# Side-chain replacements in an antibody Fv against a plasmid stabilization protein

The target was a plasmid stabilization protein from Alphaproteobacteria: MTLVTWTETAIDDLQAHAAYIAQFNPYAASRIVRHLFTAGNSLATFPKSGKARSDGTRELAVVHPYILVYDIVEDEVRILRVWHGAQDRG

The starting Fv, numbered sequentially along its heavy (H:) and light (L:) chains, with target residues left unprefixed: VH: QVQLVQSGAEVKKPGASVKVSCKAFGYTFTRYAIHWVRQAPGQGLEWVGWINTENDETNYAQKFQGRVTMTRDTSISTAYMELSRLRSDDTAVYYCARGDGVVFSLDIWGQGTMVTVSS VL: DIQMTQSPSSVSASVGDRVTIACRASESVLFSLNWYQQRPGKAPQLLIYARKKLQSGVPSRFSGSGSGTDFTLTINSLQPEDFATYYCQQDFHDPSTFGGGTKLEIK

Computed backbone of the complex, before any changes:
């Protein structure tokens, strides 16, 4: 598994979280964005690292409180959403 | 009212050093990075580096490593760029600019400081 | 270093025209692509940040699109004040880098 792609929606999610953090600490916003990007790209090597969900997607929660929601289709990992753990779990 | 005000034009000989100042007004200086960008006459923009005004961390373009030093004095909300071992191809307008922490977009620019290097 | 390739290097257009300027990054920069306008003798001014967000005070005839490596600035219905040089900039990878610029001239 060598290809990780970020959907437009996931990129928009990431930018929105970064904008929120930047209101309080602009340097932290930059660091968190880079950390999430690195975590998502690690799925090229370990695509099943995230917890399986009932809808066939997976969750990677290594950058608290953020959750990467992704799926694996053929030889591609697709980052679908970036959730904040307090926002949308149900 | 948010602005960056730079020191005046400089004329230097090859081999000398120049230090340009950039004073911030109207915002909390330590919450935004200061970037330095130069523009040679008739040319495009060239990123020189940035300084984290909170913790003093710097990042320089490889081309300037070893010749540029960026510092700041938080007590007077001022950033500095010093470029040493000047050459004629260092002749340029040097801008400071404020970086938004989200994406470090450069939303406020100083007026520019012309540095001329000639023998 | 990330190379930013702008095209075209210059374009000649008339008031009222629609102009599209392209910017390509040598690696993904996610959403971290900004556009600047520079009028002669002036410092650059931020137009668009985060690939598509308009800076405050920028007219809605300016728009940005794209993601990853390929980005576009579009100017709809050109006005006389839009004749300037435009630069893209990525600010995701260190060091930050600019495109070579696109000069927009009146036809």
């Amino acid at each position: 598994m060598t290809l990780v792609t970020w959907t437009e929606t996931a990129i928009d999610d990431l930018q929105a979280h970064a904008a929120y953090i930047a209101q309080f600490n602009p340097y932290a916003a930059s660091r968190i964005v880079r950390h999430l990007f690195t975590a998502g790209n690690s799925l090229a090597t370990f695509p099943k690292s995230g917890k399986a969900r009932s809808d066939g997607t997976r969750e990677l929660a290594v950058v608290h409180p953020y959750i990467l929601v992704y799926d694996i289709v053929e030889d591609e990992v697709r980052i679908l959403r970036v959730w904040h753990g307090a926002q949308d779990r149900g | 009212q948010v602005q960056l005000v730079q020191s005046g034009a400089e004329v230097k000989k090859p081999g000398a050093s120049v230090k340009v100042s950039c004073k911030a007004f109207g915002y909390t200086f330590t919450r935004y990075a200061i970037h330095w960008v130069r523009q040679a006459p008739g040319q495009g923009l060239e990123w020189v580096g940035w300084i984290n005004t909170e913790n003093d961390e710097t990042n320089y373009a490889q081309k300037f490593q070893g010749r540029v030093t960026m510092t700041r004095d938080t007590s007077i909300s001022t950033a500095y760029m010093e470029l040493s071992r000047l050459r004629s191809d260092d002749t340029a307008v040097y801008y400071c600019a404020r970086g938004d922490g989200v994406v470090f977009s450069l939303d406020i620019w100083g007026q520019g400081t012309m540095v001329t290097v000639s023998s | 270093d990330i190379q930013m390739t702008q095209s075209p290097s210059s374009v000649s257009a008339s008031v009222g025209d629609r102009v599209t300027i392209a910017c390509r990054a040598s690696e993904s920069v996610l959403f971290s692509l900004n556009w600047y306008q520079q009028r002669p003798g002036k410092a650059p001014q931020l137009l668009i940040y985060a690939r598509k967000k308009l800076q405050s005070g920028v007219p809605s005839r300016f728009s940005g699109s794209g993601s990853g490596t390929d980005f576009t600035l579009t100017i709809n219905s050109l006005q006389p004040e839009d004749f300037a040089t435009y630069y893209c900039q990525q600010d995701f990878h260190d060091p930050s880098t600019f495109g070579g610029g696109t000069k927009l001239e009146i036809k």

All structures and effects on binding came from computed models of the complex, not from measurements.

## CDR-H3 and the CDR1 loops

The first candidate, H:V103→Y, was predicted to leave binding about the same. In CDR-H3, the valine had no consistent contact with the target, and the larger tyrosine only grazed Q15. Elsewhere, H:R31 and H:F104 gained some packing, while L:A50 lost its contact with Q15 and L:R51 its salt bridge to D12. The starting design remained the best design so far.

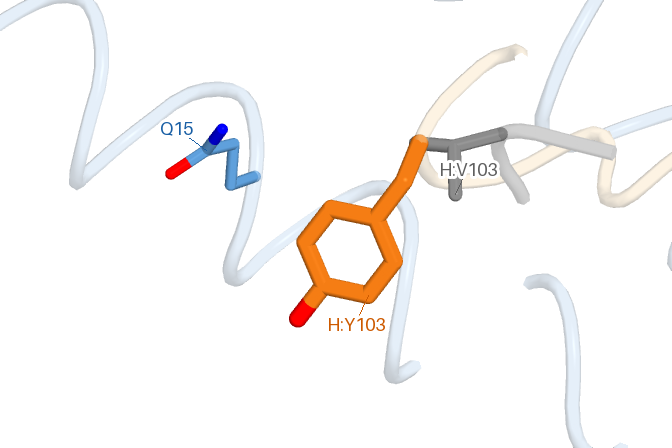
H:V103→Y is shown beside target Q15, with the old side chain in gray, the new one in orange and the target in blue. The close-ups each come from a single predicted structure, whose polar contacts are dashed; only those that persist from model to model count as bonds in the text.

L:L30→N/L:D94→E gave a far poorer predicted binder. The CDR-L1 leucine had rested against W6, I11 and F37, a hydrophobic patch of which asparagine reached only F37. In CDR-L3, the aspartate had made no lasting contact, and glutamate merely brushed R34. A polar amide plausibly suited the patch badly, although the two replacements were not tested apart.

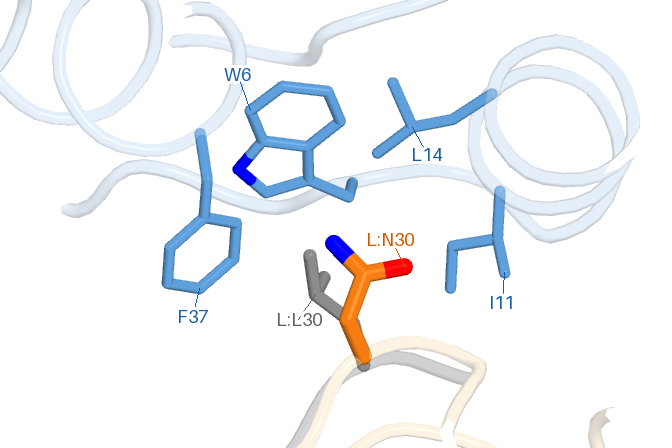
L:L30→N is shown with target W6, I11, L14 and F37.

With H:F104→W/L:F31→L, the Fv was much less likely to bind, by the model. H:F104 had contacted Y27, while L:F31 lay against I11, L14, Q15 and V33, spanning two helical stretches. The candidate could not be placed reliably on the target, so its new contacts were unknown. Tryptophan may have been too bulky, or leucine too small to cover what the ring had covered.

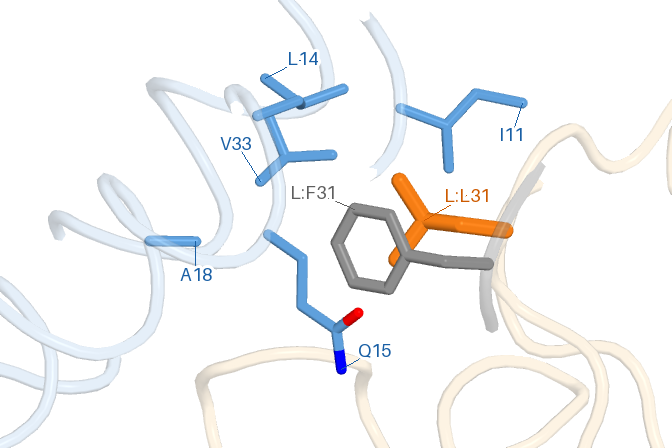
L:F31→L is shown among target I11, L14, Q15, A18 and V33.

H:R31→W/L:L30→W was predicted to impair binding severely. The CDR-H1 arginine had donated hydrogen bonds to the backbone of Q23 and F24, and the leucine had covered the patch around W6. No dependable complex emerged. A rigid indole might have failed to replace arginine's flexible donors, crowded the leucine's site, or both.

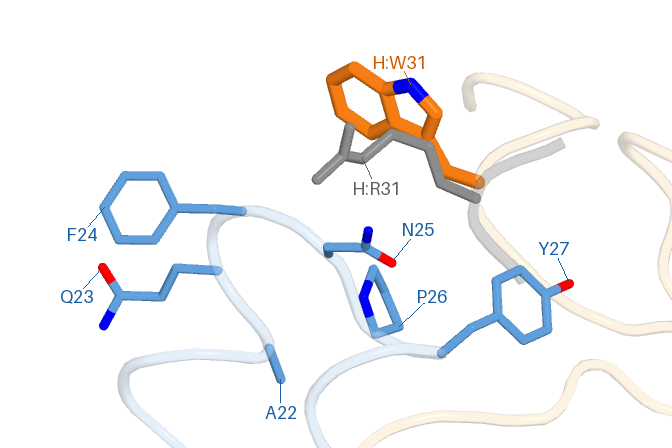
H:R31→W is laid onto the earlier design's pose, beside target residues A22 through Y27.

## The light-chain loops and the turn around target P26

L:R51→H/L:K52→F made a much poorer predicted binder. Both original CDR-L2 residues had formed salt bridges with E8 and D12, and the arginine also touched I11. Histidine is mostly uncharged at neutral pH and phenylalanine is nonpolar, so lost charge complementarity was a reasonable explanation, though the modelled arrangement was too uncertain to confirm it.

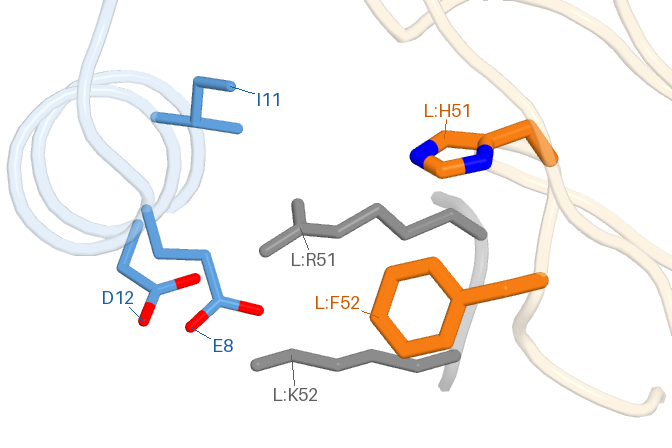
L:R51→H/L:K52→F is shown with target E8, I11 and D12.

The candidate H:E54→A/L:F92→N was less likely to bind, by the model. In CDR-H2, alanine packed against Y27, which glutamate had only skimmed. In CDR-L3, L:F92 had packed against F37 and hydrogen-bonded to R34 through its own backbone, whereas asparagine hardly reached either. That loss may have outweighed heavy-chain gains, which included a backbone hydrogen bond from H:G101 to S30.

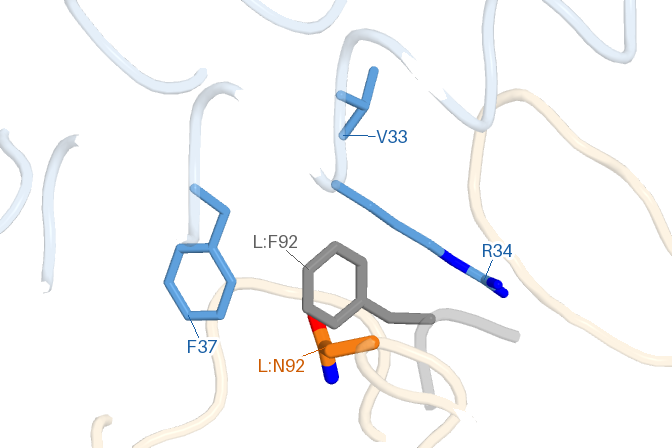
L:F92→N is shown with target V33, R34 and F37.

L:F31→Y was predicted to impair binding. Tyrosine, which differs only by a hydroxyl, kept the ring's contacts with I11, L14, Q15 and V33. Farther away, H:W50 and H:V102 gained packing and H:R31 lost its hydrogen bond to F24. These contacts offered no clear explanation.

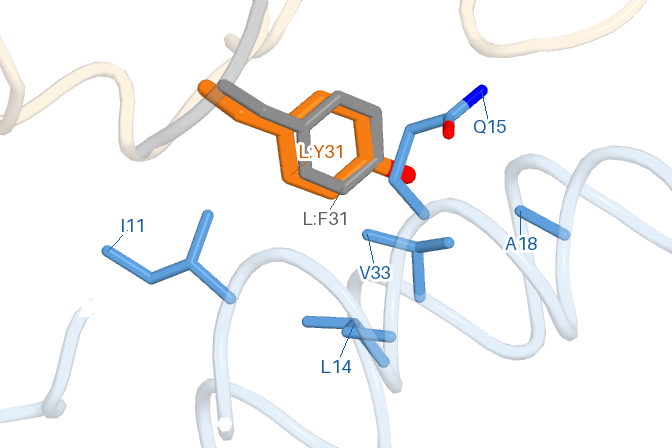
L:F31→Y is shown among target I11, L14, Q15, A18 and V33.

L:F92→Y produced a poorer predicted binder. The backbone hydrogen bond to R34 survived, but the ring now lay against R34 instead of F37. As with asparagine, a more polar residue had given up the F37 contact, suggesting that this site preferred a nonpolar side chain.

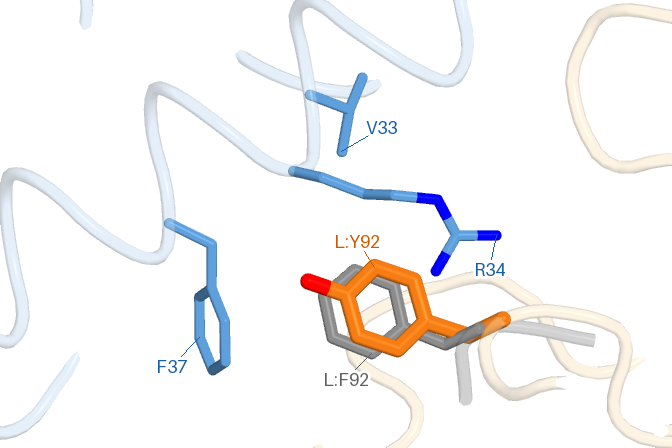
L:F92→Y is shown with target V33, R34 and F37.

By the model, H:R31→E made binding less likely. Arginine's hydrogen bonds to the Q23 and F24 backbone gave way to glancing contact with P26 and Y27. Those backbone groups sat at the end of a helix, where exposed carbonyl oxygens generally welcome donors and positive charge. Glutamate offers neither, which probably explained the result.

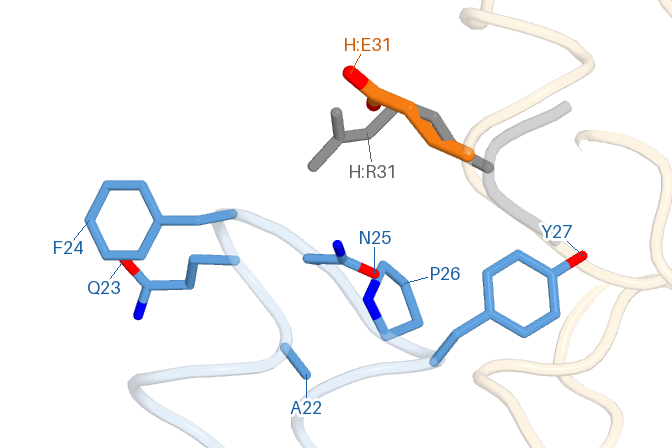
H:R31→E is shown beside target residues A22 through Y27.

H:F104→E/L:L30→Y was predicted to impair binding greatly. The phenylalanine had met Y27, and the leucine W6, I11 and F37, but the new complex was too uncertain for contacts to be assigned. Either a charge in place of the CDR-H3 ring or extra bulk in CDR-L1 could have been responsible.

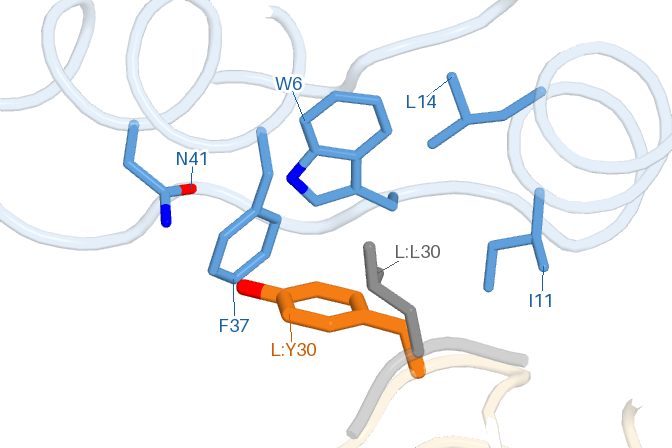
L:L30→Y is laid onto the earlier design's pose, with target W6, I11, L14, F37 and N41.

L:F92→L/L:H93→Q was a better predicted binder than the starting design. Leucine preserved both the F37 packing and the backbone hydrogen bond to R34, so neither required an aromatic ring. Glutamine lightly touched R34 and F37, where histidine had made no consistent contact. R34 also gained packing from H:F104 and a backbone hydrogen bond from L:D91, and H:A33 packed against Y27. The pair may have let the loops settle more closely around R34, though neither replacement could be credited alone. Both were carried forward in the new best design so far.

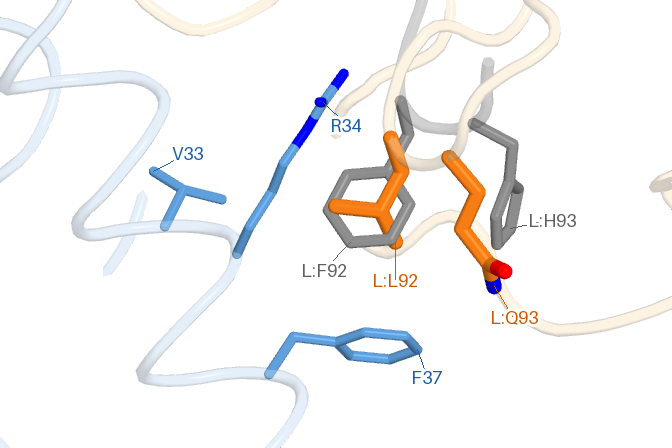
L:F92→L/L:H93→Q is shown with target V33, R34 and F37.

## CDR-H3 and its neighbors along the target helices

On that background, H:G101→L/L:L30→I left predicted binding essentially unchanged. The CDR-H3 glycine had offered a backbone hydrogen bond to S30, whereas leucine packed against P26, Y27 and S30. In CDR-L1, isoleucine touched W6 and F37, just as leucine did in the best design so far. Packing by H:A33 and L:A50 was lost, perhaps offsetting the gains, and the candidate was not kept.

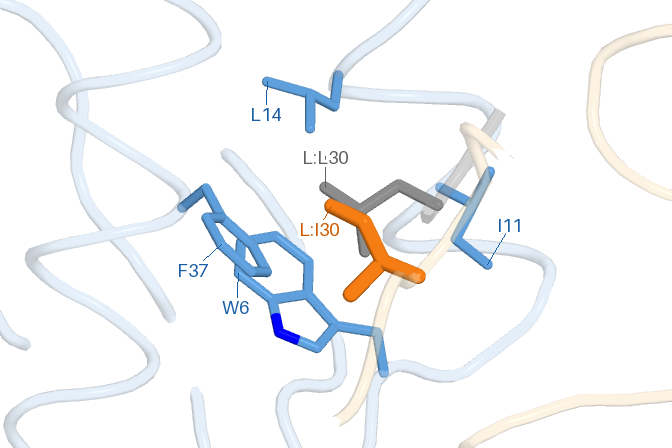
L:L30→I is shown with target W6, I11, L14 and F37.

H:G101→L/L:F31→Y was predicted to improve binding, and became the best design so far. Leucine again exchanged glycine's hydrogen bond for packing against P26, Y27 and S30, while tyrosine retained the contacts with I11, L14, Q15 and V33. H:R31 shifted a hydrogen bond from F24 to A22 and met P26, and H:E54 packed against Y27.

The added nonpolar surface at H:101 was a plausible contributor. Yet the preceding candidate had shown the same contact changes without benefit, and L:F31→Y alone had been unfavorable in the starting design. The effects apparently depended on the accompanying residues, in a way the contacts did not reveal.

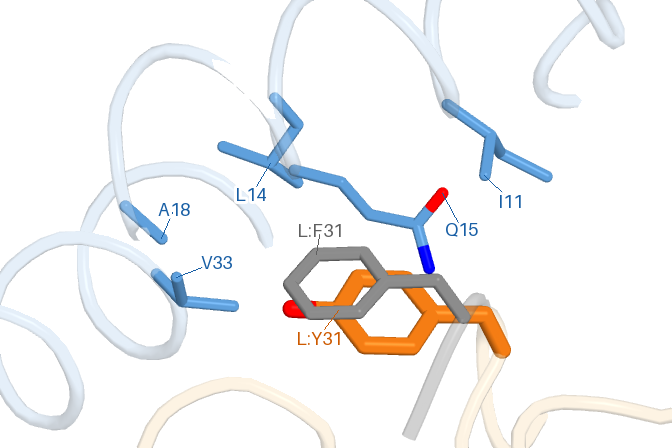
L:F31→Y is shown with target I11, L14, Q15, A18 and V33.

H:V103→Y, applied to this design, made it more likely to bind, by the model. Valine had still made no lasting contact, but tyrosine now packed against Q15, and the backbone hydrogen bond from L:D91 to R34 appeared again. In the starting design, the same replacement had only grazed Q15 and made no difference, so the intervening changes may have positioned the ring better. It was carried forward into the best design so far.

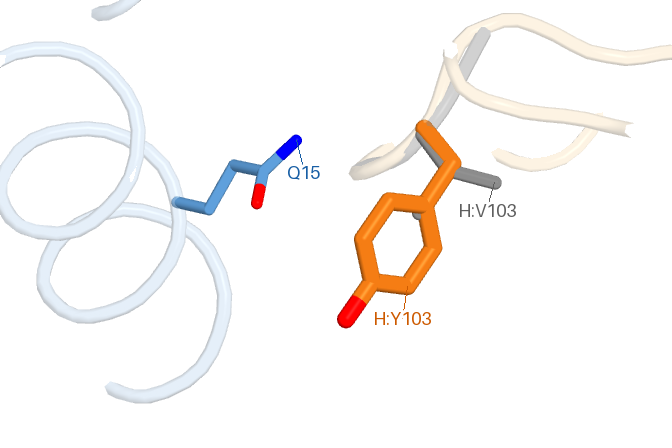
H:V103→Y is shown beside target Q15.

H:F104→Y/L:Y31→F yielded a poorer predicted binder. The tyrosine at H:104 kept the packing against S30, V33 and R34 and added hydrogen bonds to the side chain and backbone of S30. The phenylalanine at L:31 held I11, Q15 and V33 but lost L14, while H:Y103 lost Q15 and L:S28 lost F37. New hydrogen bonds need not repay the cost of removing a hydroxyl from water, although either replacement could have caused the decline.

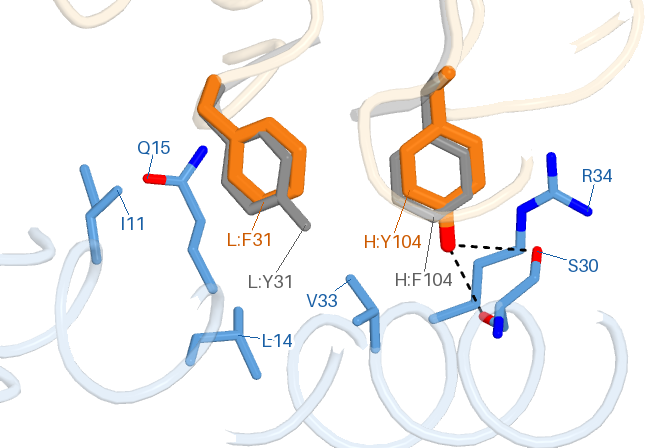
H:F104→Y/L:Y31→F is shown with target I11, L14, Q15, S30, V33 and R34.

H:E54→I/H:L101→I was predicted to impair binding sharply. Each isoleucine kept its predecessor's partners: Y27 for H:54, and P26, Y27 and S30 for H:101. The contacts therefore did not explain the drop. Isoleucine branches close to the backbone and might have strained either loop.

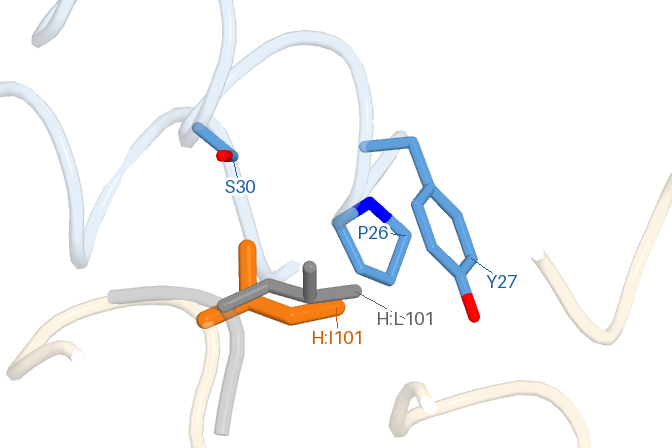
H:L101→I is shown with target P26, Y27 and S30.

With L:S28→W/L:Y31→F, binding was less likely, by the model. The CDR-L1 serine had touched F37, and tryptophan extended that contact to T5 and W6. Phenylalanine kept the same partners as tyrosine, but L:K52 lost its salt bridge to E8. This candidate shared L:Y31→F with an earlier poorer one, hinting that tyrosine suited this background, though the reversal was never tested alone.

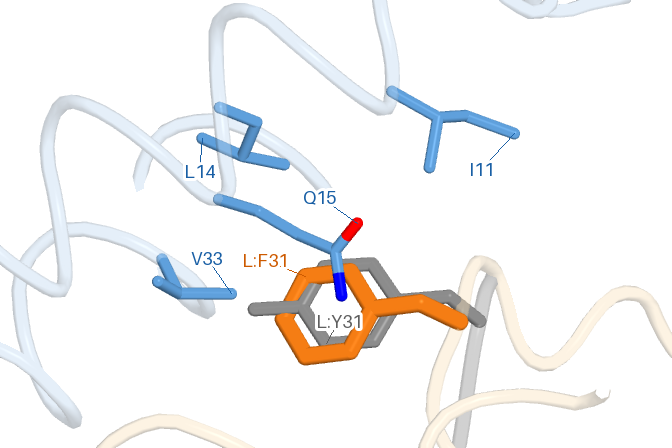
L:Y31→F is shown among target I11, L14, Q15 and V33.

H:Y103→T/H:F104→I was a far poorer predicted binder. Threonine lost the tyrosine's contact with Q15, and isoleucine only skimmed V33 and R34, where phenylalanine had packed against both and against S30. The smaller side chains probably could not span the distance from CDR-H3 to the helices.

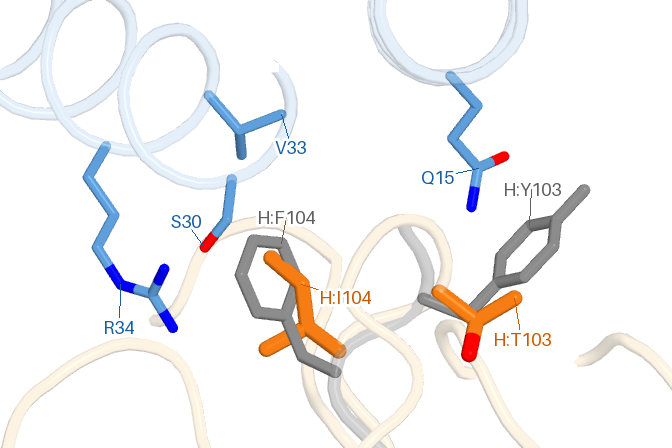
H:Y103→T/H:F104→I is shown with target Q15, S30, V33 and R34.

## The interface as a whole

The best design overall carried H:G101→L/H:V103→Y/L:F31→Y/L:F92→L/L:H93→Q. It was a far better predicted binder than the start, and its interface was modelled with confidence.

Its sequence: VH: QVQLVQSGAEVKKPGASVKVSCKAFGYTFTRYAIHWVRQAPGQGLEWVGWINTENDETNYAQKFQGRVTMTRDTSISTAYMELSRLRSDDTAVYYCARGDLVYFSLDIWGQGTMVTVSS VL: DIQMTQSPSSVSASVGDRVTIACRASESVLYSLNWYQQRPGKAPQLLIYARKKLQSGVPSRFSGSGSGTDFTLTINSLQPEDFATYYCQQDLQDPSTFGGGTKLEIK

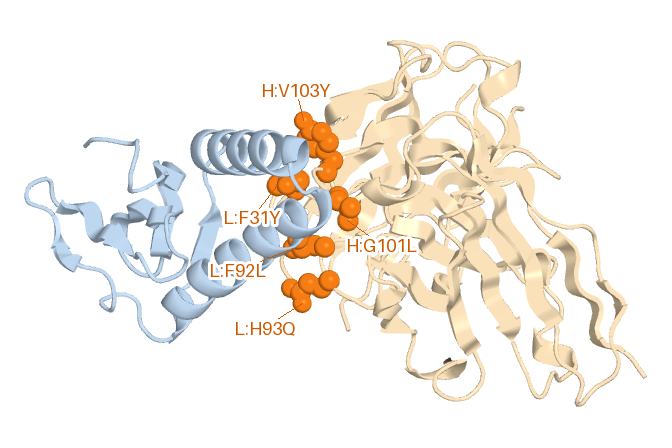
The whole final complex is shown with the target in pale blue, the binder in pale orange and the side chains that differ from the start as orange spheres.

Along the target helices, the predictions favored broad packing by aromatic rings: L:31 against I11, L14, Q15 and V33, phenylalanine at H:104 against S30, V33 and R34, and tyrosine at H:103 against Q15. Leucines served at H:101 beside P26 and Y27, at L:30 against W6 and F37, and at L:92 against F37. The tyrosines at H:103 and L:31 were favored only in the company of other replacements.

Around this surface, the predictions favored positive side chains, with arginine at H:31 for the backbone near Q23, and L:R51 and L:K52 opposite E8. Target Y27 stayed held by hydrogen bonds from H:Y32, H:A33 and H:T53 and by CDR-H2 packing, while the backbone of L:91 and L:92 engaged R34.

The predictions disfavored glutamate at H:31 and tyrosine at L:92. Paired replacements also argued, less specifically, against asparagine or large rings at L:30, asparagine at L:92, neutralizing the basic CDR-L2 pair, replacing H:F104, and placing isoleucine at both H:54 and H:101.